# Editing a nanobody against an Oleiphilus ABC transporter substrate-binding protein

The starting design was a 112-residue nanobody that sat across two helices and their connecting loop on an ABC transporter substrate-binding protein from an unclassified Oleiphilus. All structures were modeled, so every binding effect described here is a prediction, not a measurement.

Target, possibly a single domain: MRWQINVIKLLGVVASFSILGDRVKEPGGDKVDVTSLVEKDEDAHVYKATPQDMALLSNAELFVVNGLGLEGWMNRIIDASGYSGTTLVASKGIDVIMLQTDEHGRSHQDHDAHSAVDGVADRHAWTSLRQAIYYLENISSELVRLRPDSSAYFEDRKVTYIDQIKQLDARAMALFSGLEDARKNIVIPHNSFAYLAKDYGFSV

Starting nanobody: EVQLVESGGGLVQAGGSLRLSCVASGINISNSTNAWYRQPPGNERDWVATITKGETYYADSVKGRFTVSRDNAKNTLYLQMNSLEPEDTATYYCWDGYNRIWGQGTLVTVSS

Predicted structure:
């Protein structure tokens, strides 16, 4: 029957927080249904998952997380929800910045025997324009795996957003290259801008 | 010029085989996401197969009969089509995801 009503089943995606949800929606467009657990005004690191979140995750086909220690609650919600779908760590393959401490506290737990090892990975890669390209590539690759009949749609959207990111990065480079190095020194309450500093030559 | 050019279409009897080629010029398709689509007469363009850096994917209607591959040295995407059926009659298009371009198509006609 040539005119049968086509029911489009959207790919159900849960993202750990809203910015990462946007990174899914960018390549996914109208073919994904994205729900973020941690909203824009909440702290993803200390989030306490709800029964609603467990229900959302149990019905999802894809769970997208930042990784790098950001979602300390992730394994608990996966276990509690019975989620058996794919979990994508969107930061996979990035150039990780290693810290002695981060928002989860300046502490001296590093004076143990393993304190000679590099510090904890900086979990704020999601803030970097340059690292966002890796996020989009990882996310789009997983969308293609799950819905390969939409591969052209996902790839076209990914390339568009990567081009926009590259243009924005070039403008940021041009703007900041006109500053003297002394004017690139910033003071922050905690070291959440390591990737920005690396990208554009700021001292934090 | 950046372009994709398909070839290898033609008339074939049901049960036969064809190998389609898609030669890329002015671009490198190595490690890109590439795909084959087909447009049956009077119908919408349907997805056939996708090849990524490390994986291949197929529509259910062609699984086990069609194989997508890429020869990076020749900058060429292939579709090997075996056990052809009259329902496979269509214009076949290749696509490159990095440059977001389509080929012009090659017609495949499968006679019963």
């Amino acid at each position: 029957m040539r005119w049968q009503i086509n029911v489009i089943k959207l790919l159900g995606v849960v993202a750990s927080f809203s910015i990462l949800g946007d990174r899914v929606k960018e390549p996914g467009g109208d073919k994904v249904d994205v729900t973020s657990l941690v909203e824009k005004d909440e702290d993803a690191h200390v989030y306490k998952a709800t029964p609603q979140d467990m229900a959302l995750l149990s019905n999802a086909e894809l769970f997208v997380v930042n990784g790098l220690g950001l979602e300390g609650w992730m394994n608990r919600i996966i276990d509690a929800s019975g989620y058996s779908g794919t979990t994508l760590v969107a930061s996979k393959g990035i150039d990780v910045i290693m810290l002695q401490t981060d928002e989860h506290g300046r502490s001296h737990q590093d004076h143990d025997a393993h304190s000679a090892v590099d510090g904890v990975a900086d979990r704020h890669a999601w803030t970097s324009l340059r690292q966002a390209i890796y996020y989009l590539e990882n996310i789009s690759s997983e969308l293609v795996r799950l819905r390969p009949d939409s591969s052209a749609y996902f790839e076209d959207r990914k390339v568009t957003y990567i081009d926009q990111i590259k243009q924005l990065d070039a403008r940021a480079m041009a703007l900041f290259s006109g500053l003297e190095d002394a004017r690139k020194n910033i003071v922050i309450p905690h070291n959440s801008f390591a990737y920005l500093a690396k990208d554009y030559g700021f001292s934090v | 010029e950046v372009q994709l050019v398909e070839s290898g279409g033609g008339l074939v009897q049901a049960g036969g085989s064809l190998r389609l080629s898609c030669v890329a010029s002015g671009i490198n398709i190595s490690n890109s996401t590439n795909a084959w689509y087909r447009q049956p007469p009077g119908n919408e363009r349907d997805w056939v197969a996708t090849i990524t850096k490390g994986e291949t994917y197929y529509a259910d209607s062609v699984k086990g009969r069609f194989t997508v591959s890429r020869d990076n040295a020749k900058n060429t995407l292939y579709l090997q089509m075996n056990s052809l059926e009259p329902e496979d009659t269509a214009t076949y298009y290749c696509w490159d995801g990095y440059n977001r371009i389509w080929g012009q198509g090659t017609l495949v006609t499968v006679s019963s």

Numbering runs sequentially along each chain. The nanobody's framework residues Y37 and W47 rested on target A152 and the P148–D149 loop, respectively. In CDR2, T50 hydrogen-bonded to target S151, and Y57 lay against R145 and P148. T33 in CDR1 met target E155, while W95 and R100 in CDR3 engaged the same helix. Each design was made from, and compared with, the best so far, called the parent sequence.

## W95F

The nanobody's W95 lay against target S151, A152 and E155. In the W95F variant, the predicted interaction was roughly preserved, and the parent sequence stayed. Phenylalanine kept A152 and E155, while the nanobody's Y37 gained backbone hydrogen bonds to target D149 and A152. A smaller aromatic ring apparently sufficed.

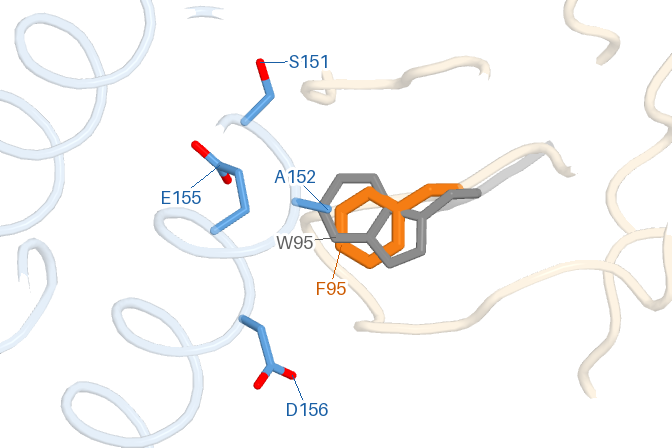
W95F beside target S151, A152, E155 and D156, with the old side chain gray, the new one orange and the target blue. Each close-up shows one of several predicted models, with close polar atoms joined by dashes; the text goes by what most predictions agree on, which may be fewer bonds.

## Y98R

Y98 in CDR3 only grazed target V159. Predicted affinity after Y98R stood above that of the parent sequence, and the edit was carried forward. Arginine brushed E155 and V159 without forming a salt bridge. Its positive charge may have suited this acidic helix, though such faint contacts do not establish the cause.

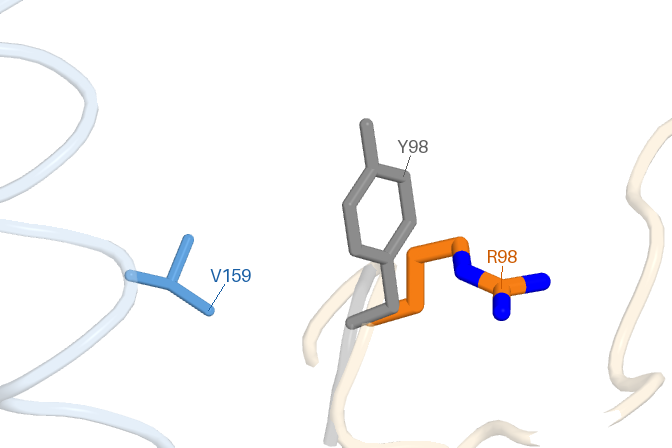
Y98R near target V159.

## W95V

In the new parent sequence, W95 contacted target A152 and E155. W95V appeared to impair modeled binding and was dropped. Valine reached only A152, the pose shifted, and the nanobody's R100 lost its salt bridge to target D163. The ring may have helped set how the whole nanobody sat.

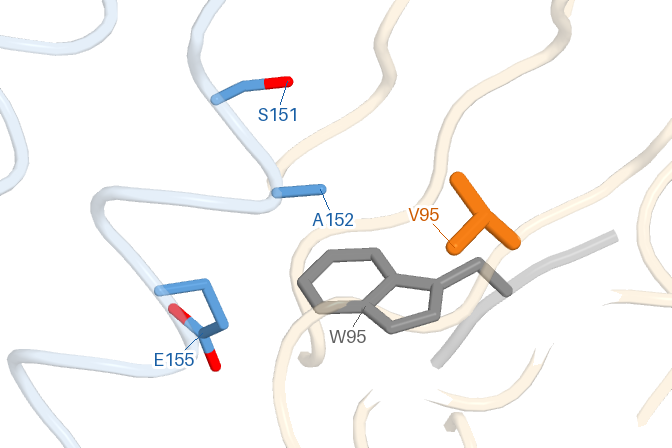
W95V with target S151, A152 and E155.

## R100Y

R100 formed salt bridges with target D156 and D163, hydrogen-bonded to T160 and rested against V159. In the R100Y variant, the predicted interaction was greatly weakened. No reliable binding arrangement emerged, plausibly because neutral tyrosine could not pair with the two aspartates.

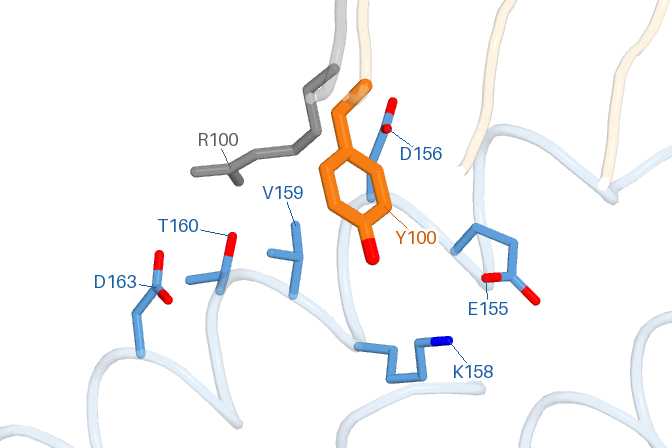
R100Y amid target E155, D156, K158, V159, T160 and D163.

## G97V

G97 in CDR3 lightly touched target E155 and V159. Predicted affinity after G97V fell far below that of the parent sequence. The nanobody could not be placed with confidence. Valine may have crowded the helix or prevented a backbone shape open to glycine.

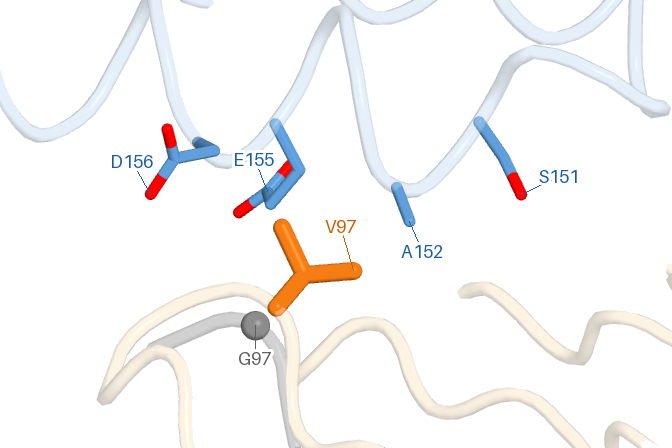
G97V laid onto the earlier design's pose, near target S151, A152, E155 and D156.

## T52I and W95S

T52 in CDR2 skimmed target V144, and W95 lay on A152 and E155. Together, T52I and W95S appeared to impair modeled binding severely. Isoleucine packed against target S141 and V144, but serine made no lasting contact. The nanobody's R100 lost its bridge to D163, and its K53 came near the like-charged target R145. Losing the ring was a plausible cause, although neither edit was tested alone.

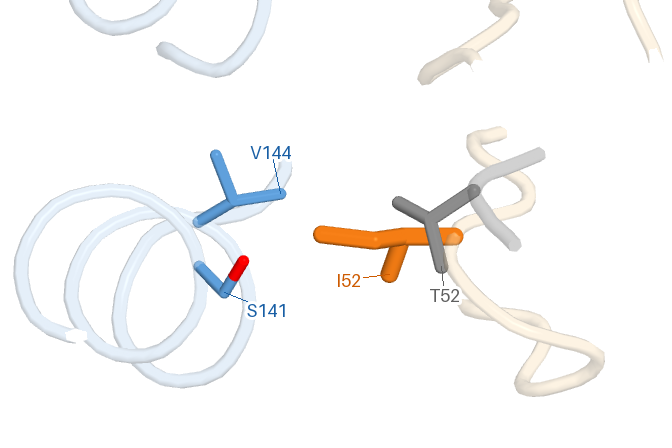
T52I against target S141 and V144.

## W95K

W95K put a flexible, charged chain in place of the ring on target A152 and E155. The predicted interaction was much weaker, with no dependable pose. Even with acidic E155 nearby, charge seemed a poor substitute for a broad, flat surface.

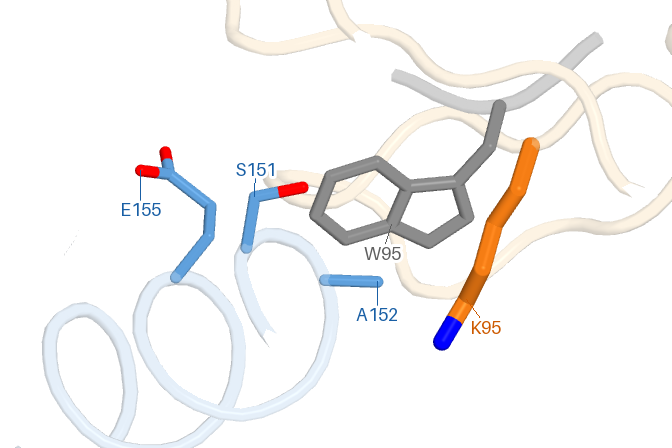
W95K beside target S151, A152 and E155.

## T33R

In the parent sequence, T33 both touched and hydrogen-bonded to target E155. Predicted affinity after T33R stood far below the parent's. The model found no convincing placement. Arginine could in principle pair with glutamate, but may have been too long for this spot.

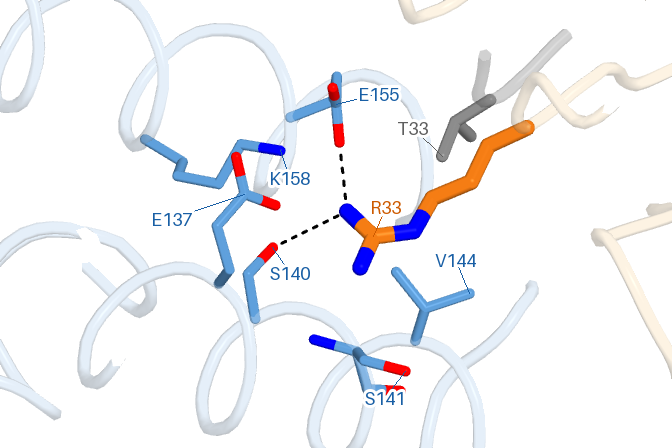
T33R among target E137, S140, S141, V144, E155 and K158.

## R98L and R100N

R98 brushed target E155 and V159, while R100 bridged D156 and D163. R98L with R100N appeared to damage modeled binding badly, leaving the pose uncertain. Both edits removed positive charge facing an acidic helix, and this design could not separate their effects.

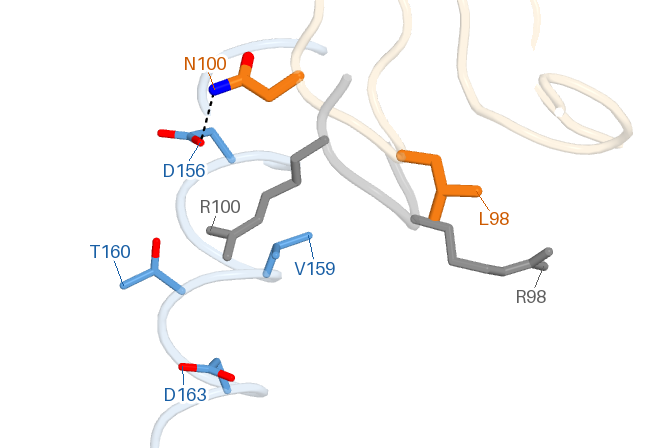
R98L and R100N with target D156, V159, T160 and D163.

## W95I

W95I replaced the ring over target A152 and E155 with a branched aliphatic chain. The predicted interaction was sharply weakened, and no trustworthy pose remained. Hydrophobicity alone was apparently insufficient, though the contacts do not explain why isoleucine fared worse than valine.

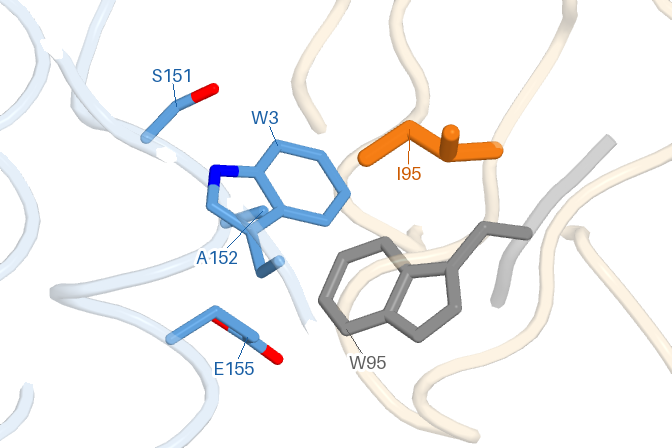
W95I with target W3, S151, A152 and E155.

## Y57R and R100S

Y57 covered target V144, R145 and P148, and R100 held D156 and D163. Predicted affinity after Y57R and R100S was far below the parent's, and the placement was unresolved. Serine could not form salt bridges, and R57 might have been repelled by target R145; either could have contributed.

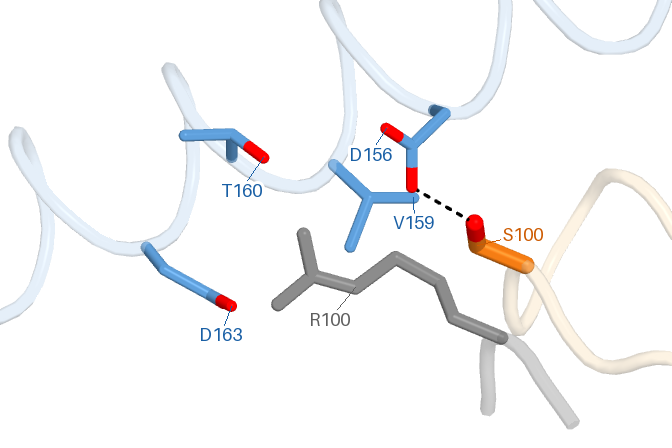
R100S near target D156, V159, T160 and D163.

## R98Y and R100I

R98 sat lightly on target E155 and V159, beside R100's salt bridges. R98Y with R100I appeared to impair modeled binding heavily, yielding no credible pose. Since R98Y restored the original residue, this design differed from the start only by R100I, which pointed to the lost bridges as the likely cause.

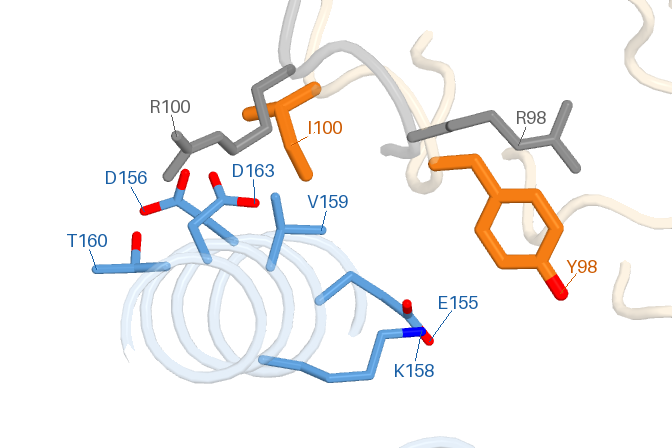
R98Y and R100I amid target E155, D156, K158, V159, T160 and D163.

## Y57D and R100N

Y57 rested on target V144, R145 and P148, while R100 paired with D156 and D163. With Y57D and R100N, the predicted interaction was greatly weakened, and no arrangement was well supported. Aspartate might have attracted R145, but the design gave up both an aromatic surface and the existing salt bridges.

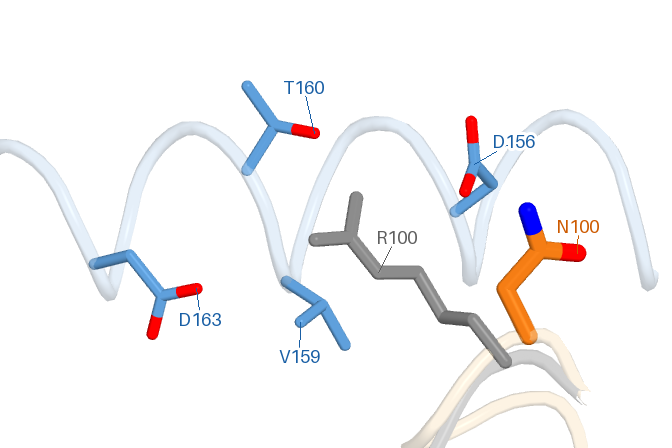
R100N laid onto the earlier design's pose, beside target D156, V159, T160 and D163.

## T33V and G54D

T33 hydrogen-bonded to target E155, whereas G54 in CDR2 had no stable target contact. Predicted affinity after T33V and G54D stood above that of the parent sequence, and both were carried forward. Valine, similar in shape to threonine, still packed against E155 without the hydrogen bond, and D54 stayed out of steady contact. These contacts neither explain the gain nor show which edit supplied it.

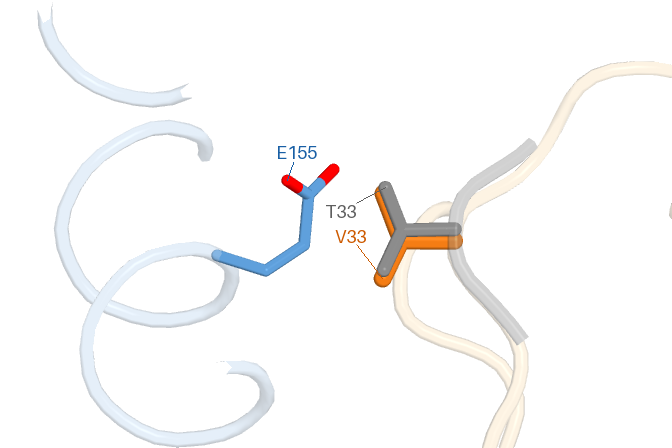
T33V against target E155.

## R100N

R100 still contacted target D156, V159, T160 and D163 in the updated parent sequence. R100N alone appeared to impair modeled binding drastically, leaving no reliable pose. Asparagine can hydrogen-bond but lacks arginine's reach and charge. This edit may therefore have been enough to undermine the earlier pairs containing it.

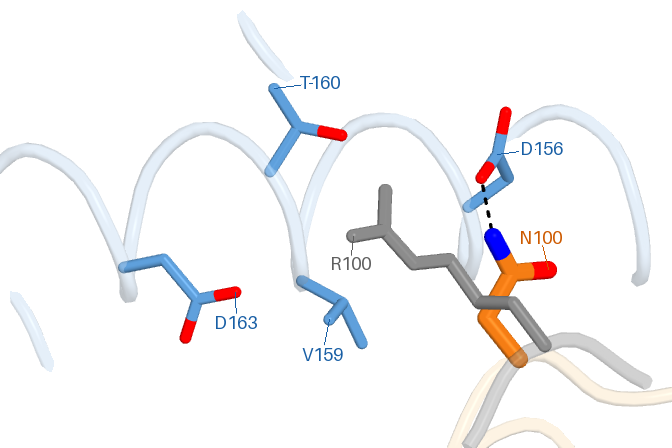
R100N with target D156, V159, T160 and D163.

## Y57A

Y57 spanned target V144, R145 and P148. In the Y57A variant, the predicted interaction was weakened, and the parent sequence was retained. Alanine reached only P148, and although the nanobody's E55 moved against R145, its T50 stopped packing on S151. The ring probably supplied coverage that a methyl group could not.

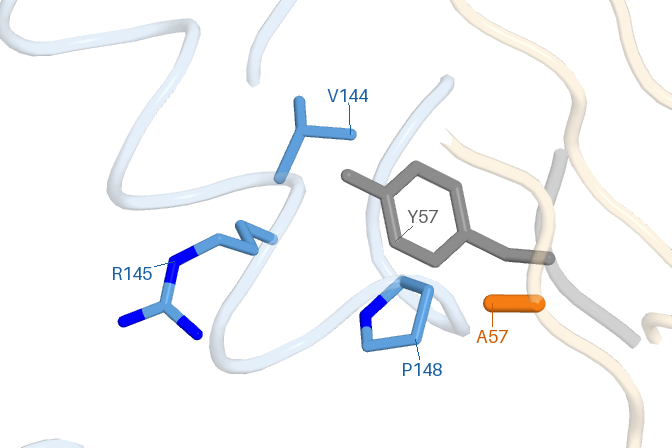
Y57A beside target V144, R145 and P148.

## What this target wants from a binder

The best design carried T33V, G54D and Y98R. It was predicted to bind far better than the start, with moderate confidence in the modeled interface.

Final nanobody: EVQLVESGGGLVQAGGSLRLSCVASGINISNSVNAWYRQPPGNERDWVATITKDETYYADSVKGRFTVSRDNAKNTLYLQMNSLEPEDTATYYCWDGRNRIWGQGTLVTVSS

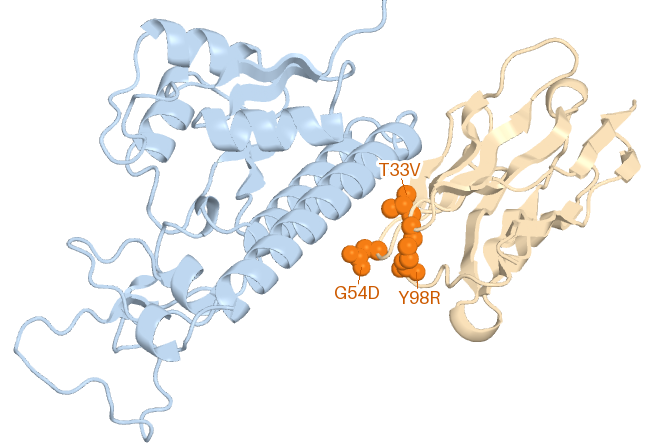
The final complex, with the target pale blue, the nanobody pale orange and side chains that differ from the start as orange spheres.

The predictions favor arginine at nanobody position 100, bridging target D156 and D163; every design that replaced it fared far worse. They favor an aromatic ring at 95, tryptophan or phenylalanine, over target A152 and E155, and tyrosine at 57 across V144, R145 and P148. The nanobody's Y37, W47 and T50 completed the interface along target P148 to A152, but were never varied.

Around that core, the predictions favor glycine at 97, arginine over tyrosine at 98, and a compact residue at 33, where valine helped as a pair with D54. They argue against losing the charge at 100, removing the rings at 95 or 57, or adding bulk at 33 or 97.